The starting design is a 69-residue minibinder that lays its first strand alongside the C-terminal strand of a bacterial o-succinylbenzoate synthase, pairing with it backbone to backbone. None of the binders described here has been made or assayed, so both structures and binding effects are predictions.

Target sequence: MKVVSRLKIESVTIRRMGMTMKNPFTTSFGTIHQRDFLLATVQDELGNEGWGESVAFTYPWYSEETTETCIHMLRDFLIPAVLGKTIEHPDEVNEFFAPIRKNNMAKSTIEGAVWDLYAKRHDMSLAEALGGERDHIEVGISIGIEERVEDLLANVKGFIDEGYKRIKVKIKPGQDVEVIRAIRNEFPDVPLMADANSAYTLDDAEVLKELDQFNLMMIEQPLASDDIIDHAKLQRQMSTPICLDESIHSLEDTRKAVELGSCRIINIKIGRVGGLTEAKKIHDYCAAKGIDVWCGGMLESGIGRAHNVALTTLPNFTLPGDTAGSSRYWDQDIIKPEVVAENGYITVPNEAGIGYKTDIEAIDQFTVDKWVFRAE

Starting binder: KMSVEHELIVYDADGEMLASFKIALDGDGILRQRVTRLVSDDRRTMTETTETFHDDGSVTTRTVIIPLN

Computed backbone of the complex, before any changes:
């Protein structure tokens, strides 16, 4: 019905959130104890609301965007472009944002909220609205570098026993072949991948080729965070699939990387690519080209985590993602019930929208700054 | 045009609210309201002061004391 499918964006609320993490996260800018991020609420003409999350950090360790740049772009450009608009489908949000270059994490904040609102308005789960096909998604886990090999192996064993479907270990020059060998000696058949976080150059190709002996699922982003061309040169020299993360910001980047042979796998992160619409386009393109995908994490709260769960129900998410249960990150999350991983799976909710109820009391408790924008 | 409310919330070391400060701008960017909420030292009350800014430049001020449980 044409009237049912149309919605008007009447208000947008932006909340700057401060949530203490269970385990501090170390970056090139220092150790982060509190996650500083944004939530968005978009409200339609009927009073329905949808929720989105900015995955930017306080500091630009992952990309050029920060929580402060997202606030600036949201307040001054993105919200004014969308407030008061009438849409039939969330795909239209990107049309309003087209004059605004880049700023993908800021864009995905609003766009994700519109997707949740749309799904609720149509009495669909977000997974259903995206065209998802799974009732459960597989969960992998990321393990940092440990000083002692026995601590690393103990961590791997613990996660295998919990049922995680894939182990990801960080590598860097000088801590690569030996680390992977130690794991493979103890766990010869575990699904295992390496995350290099752009720590290598083409001069390191021989070391990276040594990893071919260990039957890794992939090596994630071995070279520079904006590179596509040199990854193609590297992929031709090694049998282990390269997975691109930071280098992929759009369908166009995906097309270029696939055409050049820069990767065989892509890590899709909703914020990095500017929202669910683009994430789905990248997914569909990769499916058509035989490129496997998985959903990466950005230390999301329950809202962003729920979006990742919904996205991962699409059929070409054939590899376990980084979506772990909320209890690994938070003593208190902002949705109820929280996302739970059991025996390496997360059950996809059937309820409308993201499928989890927002815990408004917890959200208010963690809110440091709040803006409400209303159409007049 | 677009009206805007902006609220800053201040917490103590235990995560309990100490204060909040809110402003409201109308669709023309004109300041229309300012609300200050301050939690008492004994945390038994909260004082809420609302300032309403009128077109003629006058300001109406209302203060309420809200019990906290």
């Amino acid at each position: 019905m044409k009237v049912v499918s149309r919605l008007k964006i009447e208000s947008v609320t932006i909340r700057r959130m401060g949530m203490t993490m269970k385990n501090p996260f170390t970056t090139s800018f220092g150790t982060i104890h509190q996650r500083d991020f944004l939530l968005a609420t978009v409200q339609d003409e009927l009073g329905n609301e949808g929720w989105g999350e900015s995955v930017a950090f306080t500091y630009p360790w992952y990309s050029e965007e920060t929580t402060e740049t997202c606030i600036h772009m949201l307040r001054d450009f993105l919200i004014p472009a969308v407030l008061g608009k009438t849409i039939e489908h969330p795909d239209e949000v990107n049309e309003f944002f087209a004059p605004i270059r880049k700023n993908n994490m800021a864009k995905s904040t609003i766009e994700g909220a519109v997707w949740d609102l749309y799904a609720k308005r149509h009495d669909m789960s977000l997974a259903e609205a995206l065209g998802g096909e799974r009732d459960h998604i597989e969960v992998g886990i990321s393990i940092g570098i440990e000083e002692r090999v026995e601590d690393l192996l103990a961590n791997v064993k613990g996660f295998i026993d919990e049922g995680y479907k894939r182990i990801k270990v960080k590598i860097k020059p000088g801590q690569d072949v030996e680390v992977i060998r130690a794991i493979r000696n103890e766990f010869p058949d575990v699904p295992l991948m390496a995350d290099a976080n752009s720590a290598y150059t083409l001069d390191d190709a021989e070391v990276l080729k040594e990893l071919d002996q260990f039957n890794l699922m992939m090596i994630e982003q071995p070279l520079a965070s904006d590179d596509i061309i040199d990854h193609a040169k590297l992929q031709r020299q090694m049998s282990t699939p390269i997975c691109l993360d930071e280098s992929i910001h759009s369908l166009e980047d995906t097309r270029k990387a696939v055409e050049l042979g820069s990767c065989r796998i892509i890590n899709i992160k909703i914020g990095r690519v500017g929202g669910l619409t683009e994430a789905k386009k990248i997914h569909d393109y990769c499916a058509a080209k035989g490129i496997d995908v998985w959903c990466g994490g950005m230390l999301e709260s329950g809202i962003g985590r729920a979006h990742n769960v919904a996205l991962t129900t699409l059929p070409n998410f054939t590899l376990p993602g980084d979506t772990a249960g909320s209890s690994r990150y938070w003593d208190q999350d902002i949705i109820k019930p929280e996302v739970v991983a059991e025996n390496g799976y997360i059950t996809v909710p059937n309820e409308a929208g993201i499928g989890y109820k927002t815990d408004i009391e917890a959200i208010d408790q963690f809110t440091v700054d709040k803006w409400v924008f209303r159409a007049e | 045009k677009m009206s805007v409310e902006h609220e800053l919330i201040v917490y103590d070391a235990d995560g309990e609210m100490l204060a909040s400060f809110k402003i409201a701008l109308d669709g023309d960017g004109i300041l229309r309201q300012r609300v200050t909420r301050l939690v008492s030292d004994d945390r038994r009350t909260m004082t809420e002061t609302t300032e309403t800014f009128h077109d003629d430049g006058s300001v109406t001020t209302r203060t309420v004391i809200i019990p906290l449980n």

The pairing is antiparallel: binder Lys1, Ser3, Glu5, Glu7 and Ile9 make main-chain hydrogen bonds with target Glu376, Arg374, Val372, Lys370 and Val368, respectively. At one end, binder Met2 and Val4 cover a hydrophobic patch around target Phe373, and the backbone of binder Gly27, in a loop, bonds to target Glu376. In the middle, binder His6 leans on target Trp371 and hydrogen-bonds to Asp369. At the other end, binder Ile9 and Tyr11 lie against target Thr367.

Trial 1 is M2Y, and with it in place, predicted binding rises. Binder Met2 sits against target Pro80, Leu83 and Phe373, and the tyrosine keeps the same partners. A broad, rigid ring probably covers this nonpolar patch better than a flexible methionine does. The gain comes even though binder Ser3 loses its contact with target Glu376, and binder Glu5 its salt bridge to target Arg374. This variant becomes the template, the running best on which further substitutions are made.

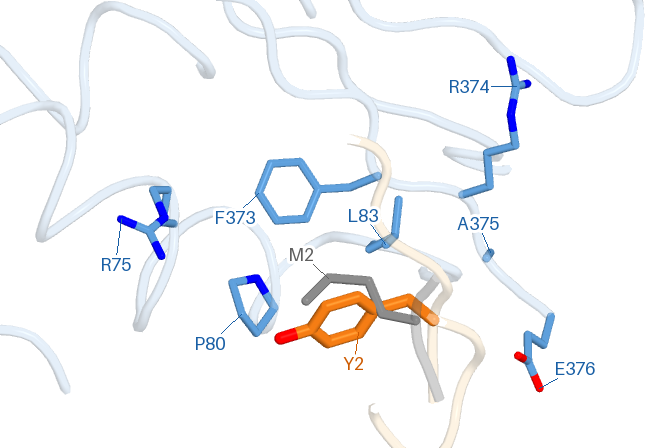
M2Y beside target Pro80, Leu83 and Phe373, with the old side chain in gray, the new one in orange and target residues in blue. Here and below, any dashes link polar atoms that lie close in one sampled model; a bond that most other predictions lack is treated as absent in the text.

Under L8K, in trial 2, the modelled affinity moves upward. Binder Leu8, on the pairing strand, only grazes target Val368 and Asp369, and the lysine does no more, so the contacts do not explain the gain. A positive charge may simply be a better neighbor for the aspartate than a hydrocarbon is. Lys8 joins the template.

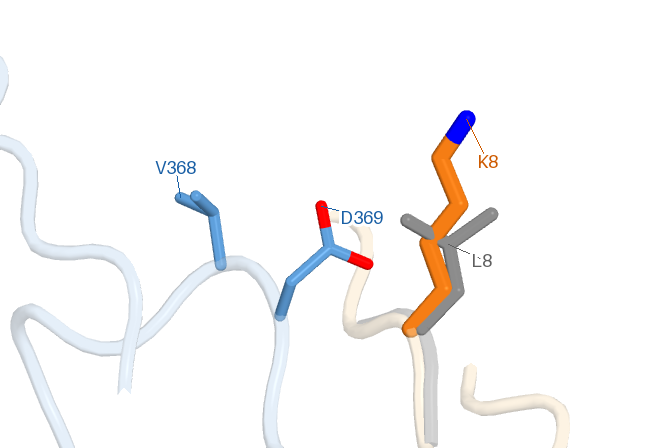
L8K next to target Val368 and Asp369.

Given E7F in trial 3, the model would expect diminished binding. Binder position 7 keeps its main-chain bond to target Lys370, the new ring rests against that lysine, and binder Glu5 regains its bridge to target Arg374. The added contacts may not make up for removing a negative charge near Lys370, although Glu7 forms no direct salt bridge with it. The template keeps Glu7.

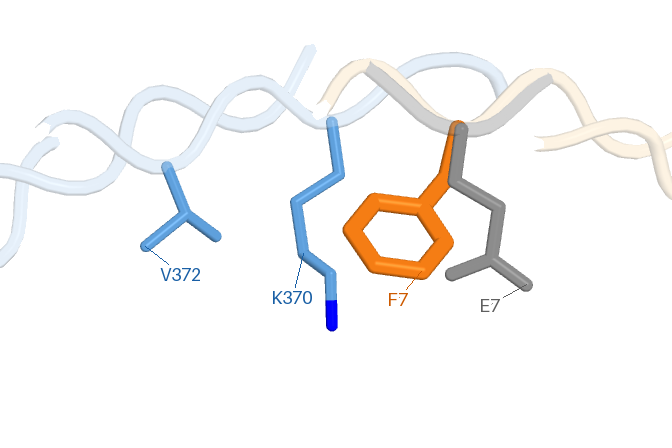
E7F with target Lys370 and Val372.

In trial 4, S3A/E7Q is predicted to be an affinity-reducing change. Both binder positions retain their backbone bonds, to target Arg374 and Lys370 respectively, and the contacts show no cause for the loss. Glutamine has nearly the shape of glutamate without the charge, which fits an electrostatic role for Glu7, but the missing serine hydroxyl could also matter. Neither substitution is kept.

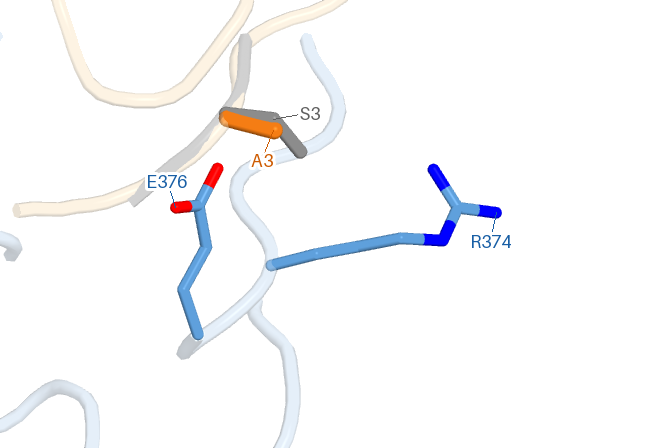
S3A with target Arg374 and Glu376.

Trial 5 puts D26F in place, and computed binding falls sharply. Binder Asp26 sits in a loop and just brushes target Glu376, whereas the phenylalanine finds no lasting partner on the target. The bridge from binder Glu5 to target Arg374 reappears. These small changes hardly account for so large a drop; perhaps aspartate supports the shape of the loop, as it often does in turns. Asp26 stays.

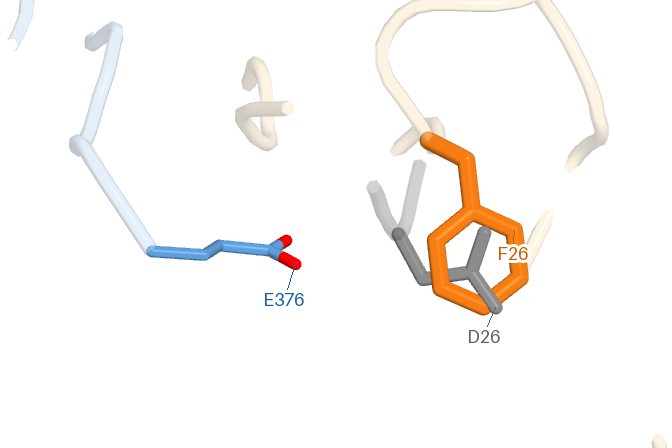
D26F in the binder loop, with target Glu376.

Under E7R, in trial 6, the predicted affinity moves downward. The main-chain bond to target Lys370 survives, but binder Tyr11 loses a contact it has in the template with target Val368, and binder Gly27 loses its bond to target Glu376. Arginine brings a like charge toward the lysine. With aromatic, neutral and positive replacements all appearing in poorer designs, the simplest inference is that this position prefers an acid. The template is unchanged.

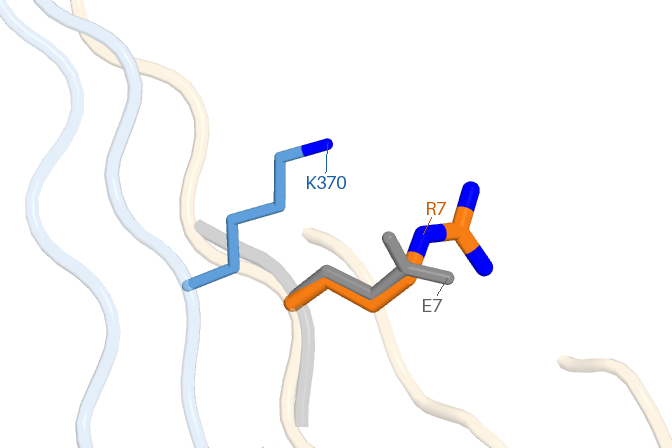
E7R beside target Lys370.

Given S3E/V4E in trial 7, binding is expected to diminish. Binder Glu3 keeps the serine's backbone bond to target Arg374. Binder Glu4 touches target Phe373, as the valine does, and adds a salt bridge to Arg75. However, binder Lys1 and Gly27 both let go of target Glu376. The added acids may repel that terminal glutamate, or a carboxylate may suit the aromatic patch less well than valine; the trial cannot separate the two substitutions. Both are dropped.

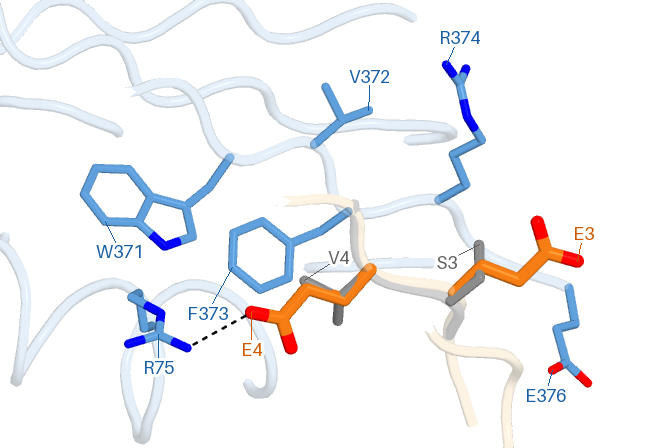
S3E/V4E among target residues including Arg75, Phe373, Arg374 and Glu376.

In trial 8, Y11H/K22L is computed to be an affinity-enhancing change. Binder Tyr11 hydrogen-bonds to the backbone of target Asp364, Gln365 and Thr367 and lies against Gln365, Thr367 and Val368. Histidine retains only the bond to Gln365, and the link from binder Gly27 to target Glu376 also goes. Binder position 22, on the second strand, has no persistent target contact as either lysine or leucine. The sparser contacts do not explain the improvement. Histidine might fit more comfortably where the target helix ends, or leucine might steady the binder's own sheet, but neither can be credited alone. Both enter the template.

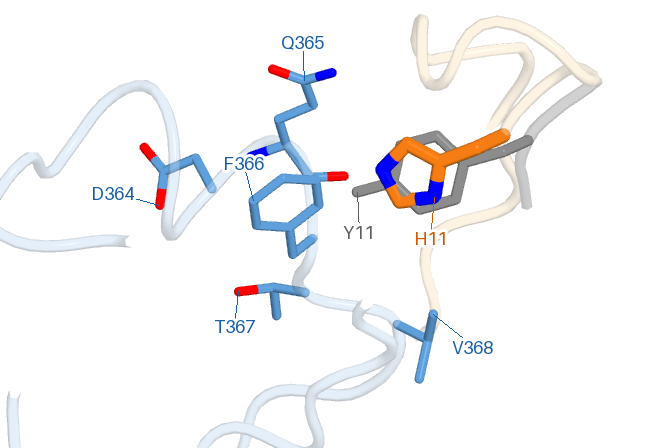
Y11H against the target segment from Asp364 to Val368.

With H11D in place, in trial 9, predicted binding falls steeply. Binder His11 bonds to the backbone of target Gln365, but the aspartate variant cannot be placed reliably on the target, so its contacts are unknown. The end of a helix exposes carbonyl oxygens, to which histidine and tyrosine can both donate a hydrogen bond. A carboxylate cannot, and would plausibly be repelled. His11 remains.

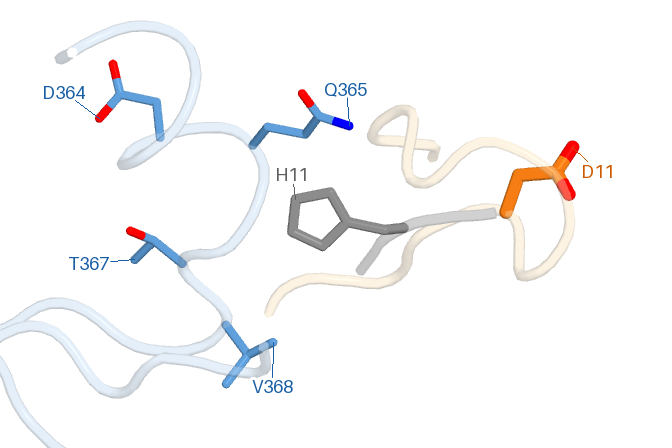
H11D laid onto the template's pose, near target Asp364, Gln365, Thr367 and Val368.

Under I9Y, in trial 10, the modelled affinity is essentially unmoved. Like binder Ile9, the tyrosine rests on target Thr367 and Val368 and keeps the main-chain bond to Val368. Binder Lys8 now meets target Asp369, and binder Gly27 recovers its bond to target Glu376, with no clear net benefit. The site seems to have room for a ring without rewarding it, and the template keeps Ile9.

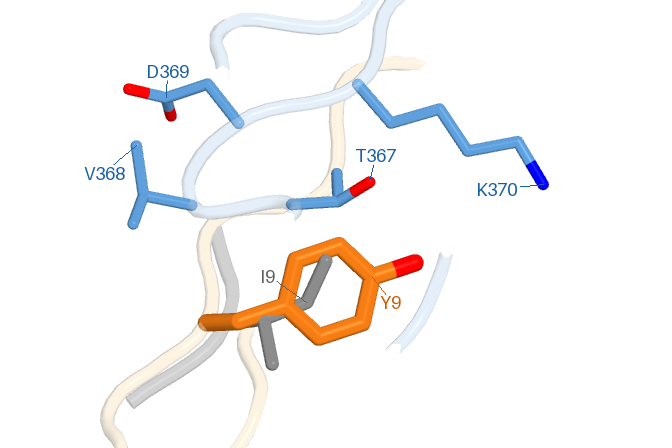
I9Y along target Thr367, Val368, Asp369 and Lys370.

Given S3E/I9V in trial 11, the model would expect greatly diminished binding. Both positions keep their backbone pairing, but binder Val9, one carbon smaller than isoleucine, loses the side-chain contacts with target Thr367 and Val368. As in the earlier variant containing S3E, binder Lys1 comes away from target Glu376, while here binder Glu5 again bridges to target Arg374. The strand may be loosening at both ends, though each substitution's share is unknown. Neither is carried forward.

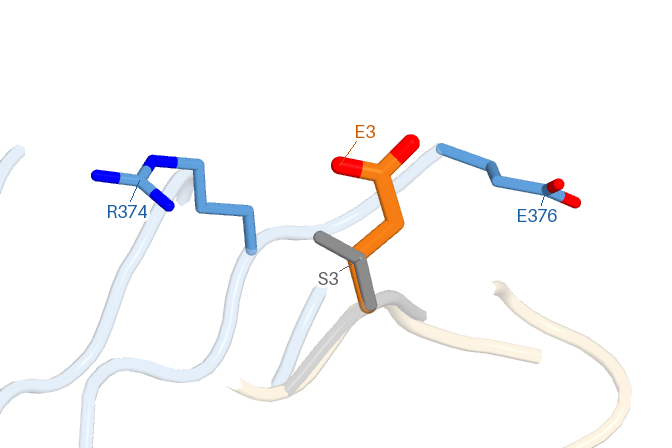
S3E with target Arg374 and Glu376.

In trial 12, E5D/I9T is predicted to reduce affinity. Binder Asp5 preserves the glutamate's main-chain bond to target Val372 and adds a salt bridge to Arg374. Binder Thr9 stays paired with target Val368 but gives up the isoleucine's close fit against it and Thr367. That lost packing is a plausible cause, although the aspartate, a poor strand former, may contribute. The template stands.

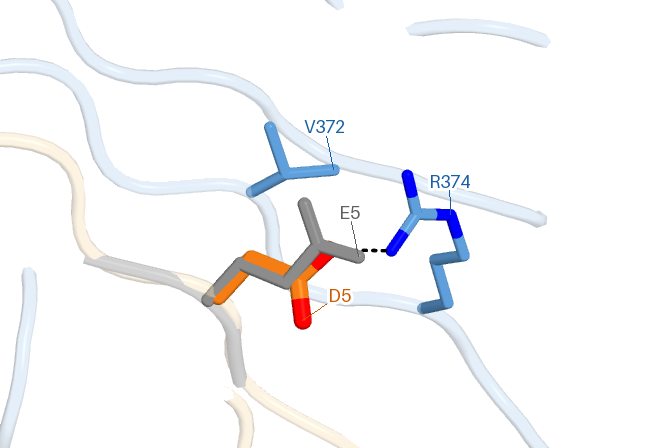
E5D with target Val372 and Arg374.

With I9N in place, in trial 13, computed binding falls a long way. Binder Asn9 keeps both the backbone bond and the contact with target Val368, but trades packing against Thr367 for a hydrogen bond to its backbone. Binder Glu5 bridges to target Arg374, and binder Lys8 touches target Asp369. Because this substitution comes alone, it is the clearest suggestion that polar contacts cannot replace a bulky, largely nonpolar, strand-favoring residue at position 9. Ile9 is retained.

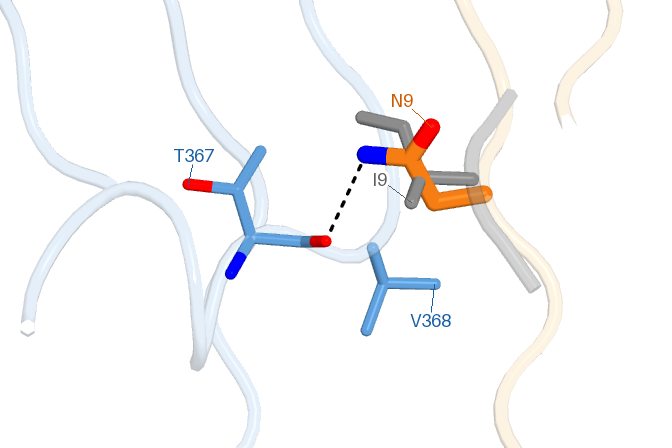
I9N beside target Thr367 and Val368.

The best design overall is the one from trial 8, carrying M2Y/L8K/Y11H/K22L, and it is predicted to bind far better than the start. Its interface is modelled with confidence and preserves the original strand pairing. In this complex, binder Lys8 forms a salt bridge with target Asp369, which supports the electrostatic reading of L8K.

Final binder: KYSVEHEKIVHDADGEMLASFLIALDGDGILRQRVTRLVSDDRRTMTETTETFHDDGSVTTRTVIIPLN

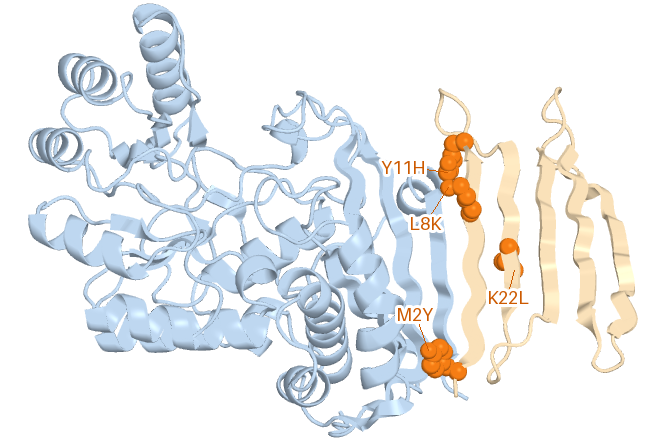
The final complex, with the target in pale blue, the binder in pale orange and the side chains that differ from the start as orange spheres.

For this target, the predictions favor a binder strand that pairs continuously from target Val368 to Glu376, with nonpolar packing near both ends. At one end, that means tyrosine at binder position 2 over target Pro80, Leu83 and Phe373, with binder Val4 alongside. At the other, it means a large side chain such as isoleucine or tyrosine at binder position 9, covering target Thr367 and Val368, and a hydrogen-bond donor at binder position 11 for the backbone of target Gln365. In between, the favored charges complement the target: an acid at binder position 7 near target Lys370, and a lysine at binder position 8 near target Asp369. Binder His6 holds target Asp369 and Trp371 in both the starting and final designs, but is never varied.

The predictions argue against an acid at binder position 11, small or small polar residues at 9, removing the acid at 7, and phenylalanine in place of Asp26. Glutamates at binder positions 3 and 4 also look unfavorable, though they appear only in paired substitutions. Extra contacts alone are a poor guide: the salt bridge from binder position 5 to target Arg374 turns up in several designs predicted to be weaker and is absent from the best.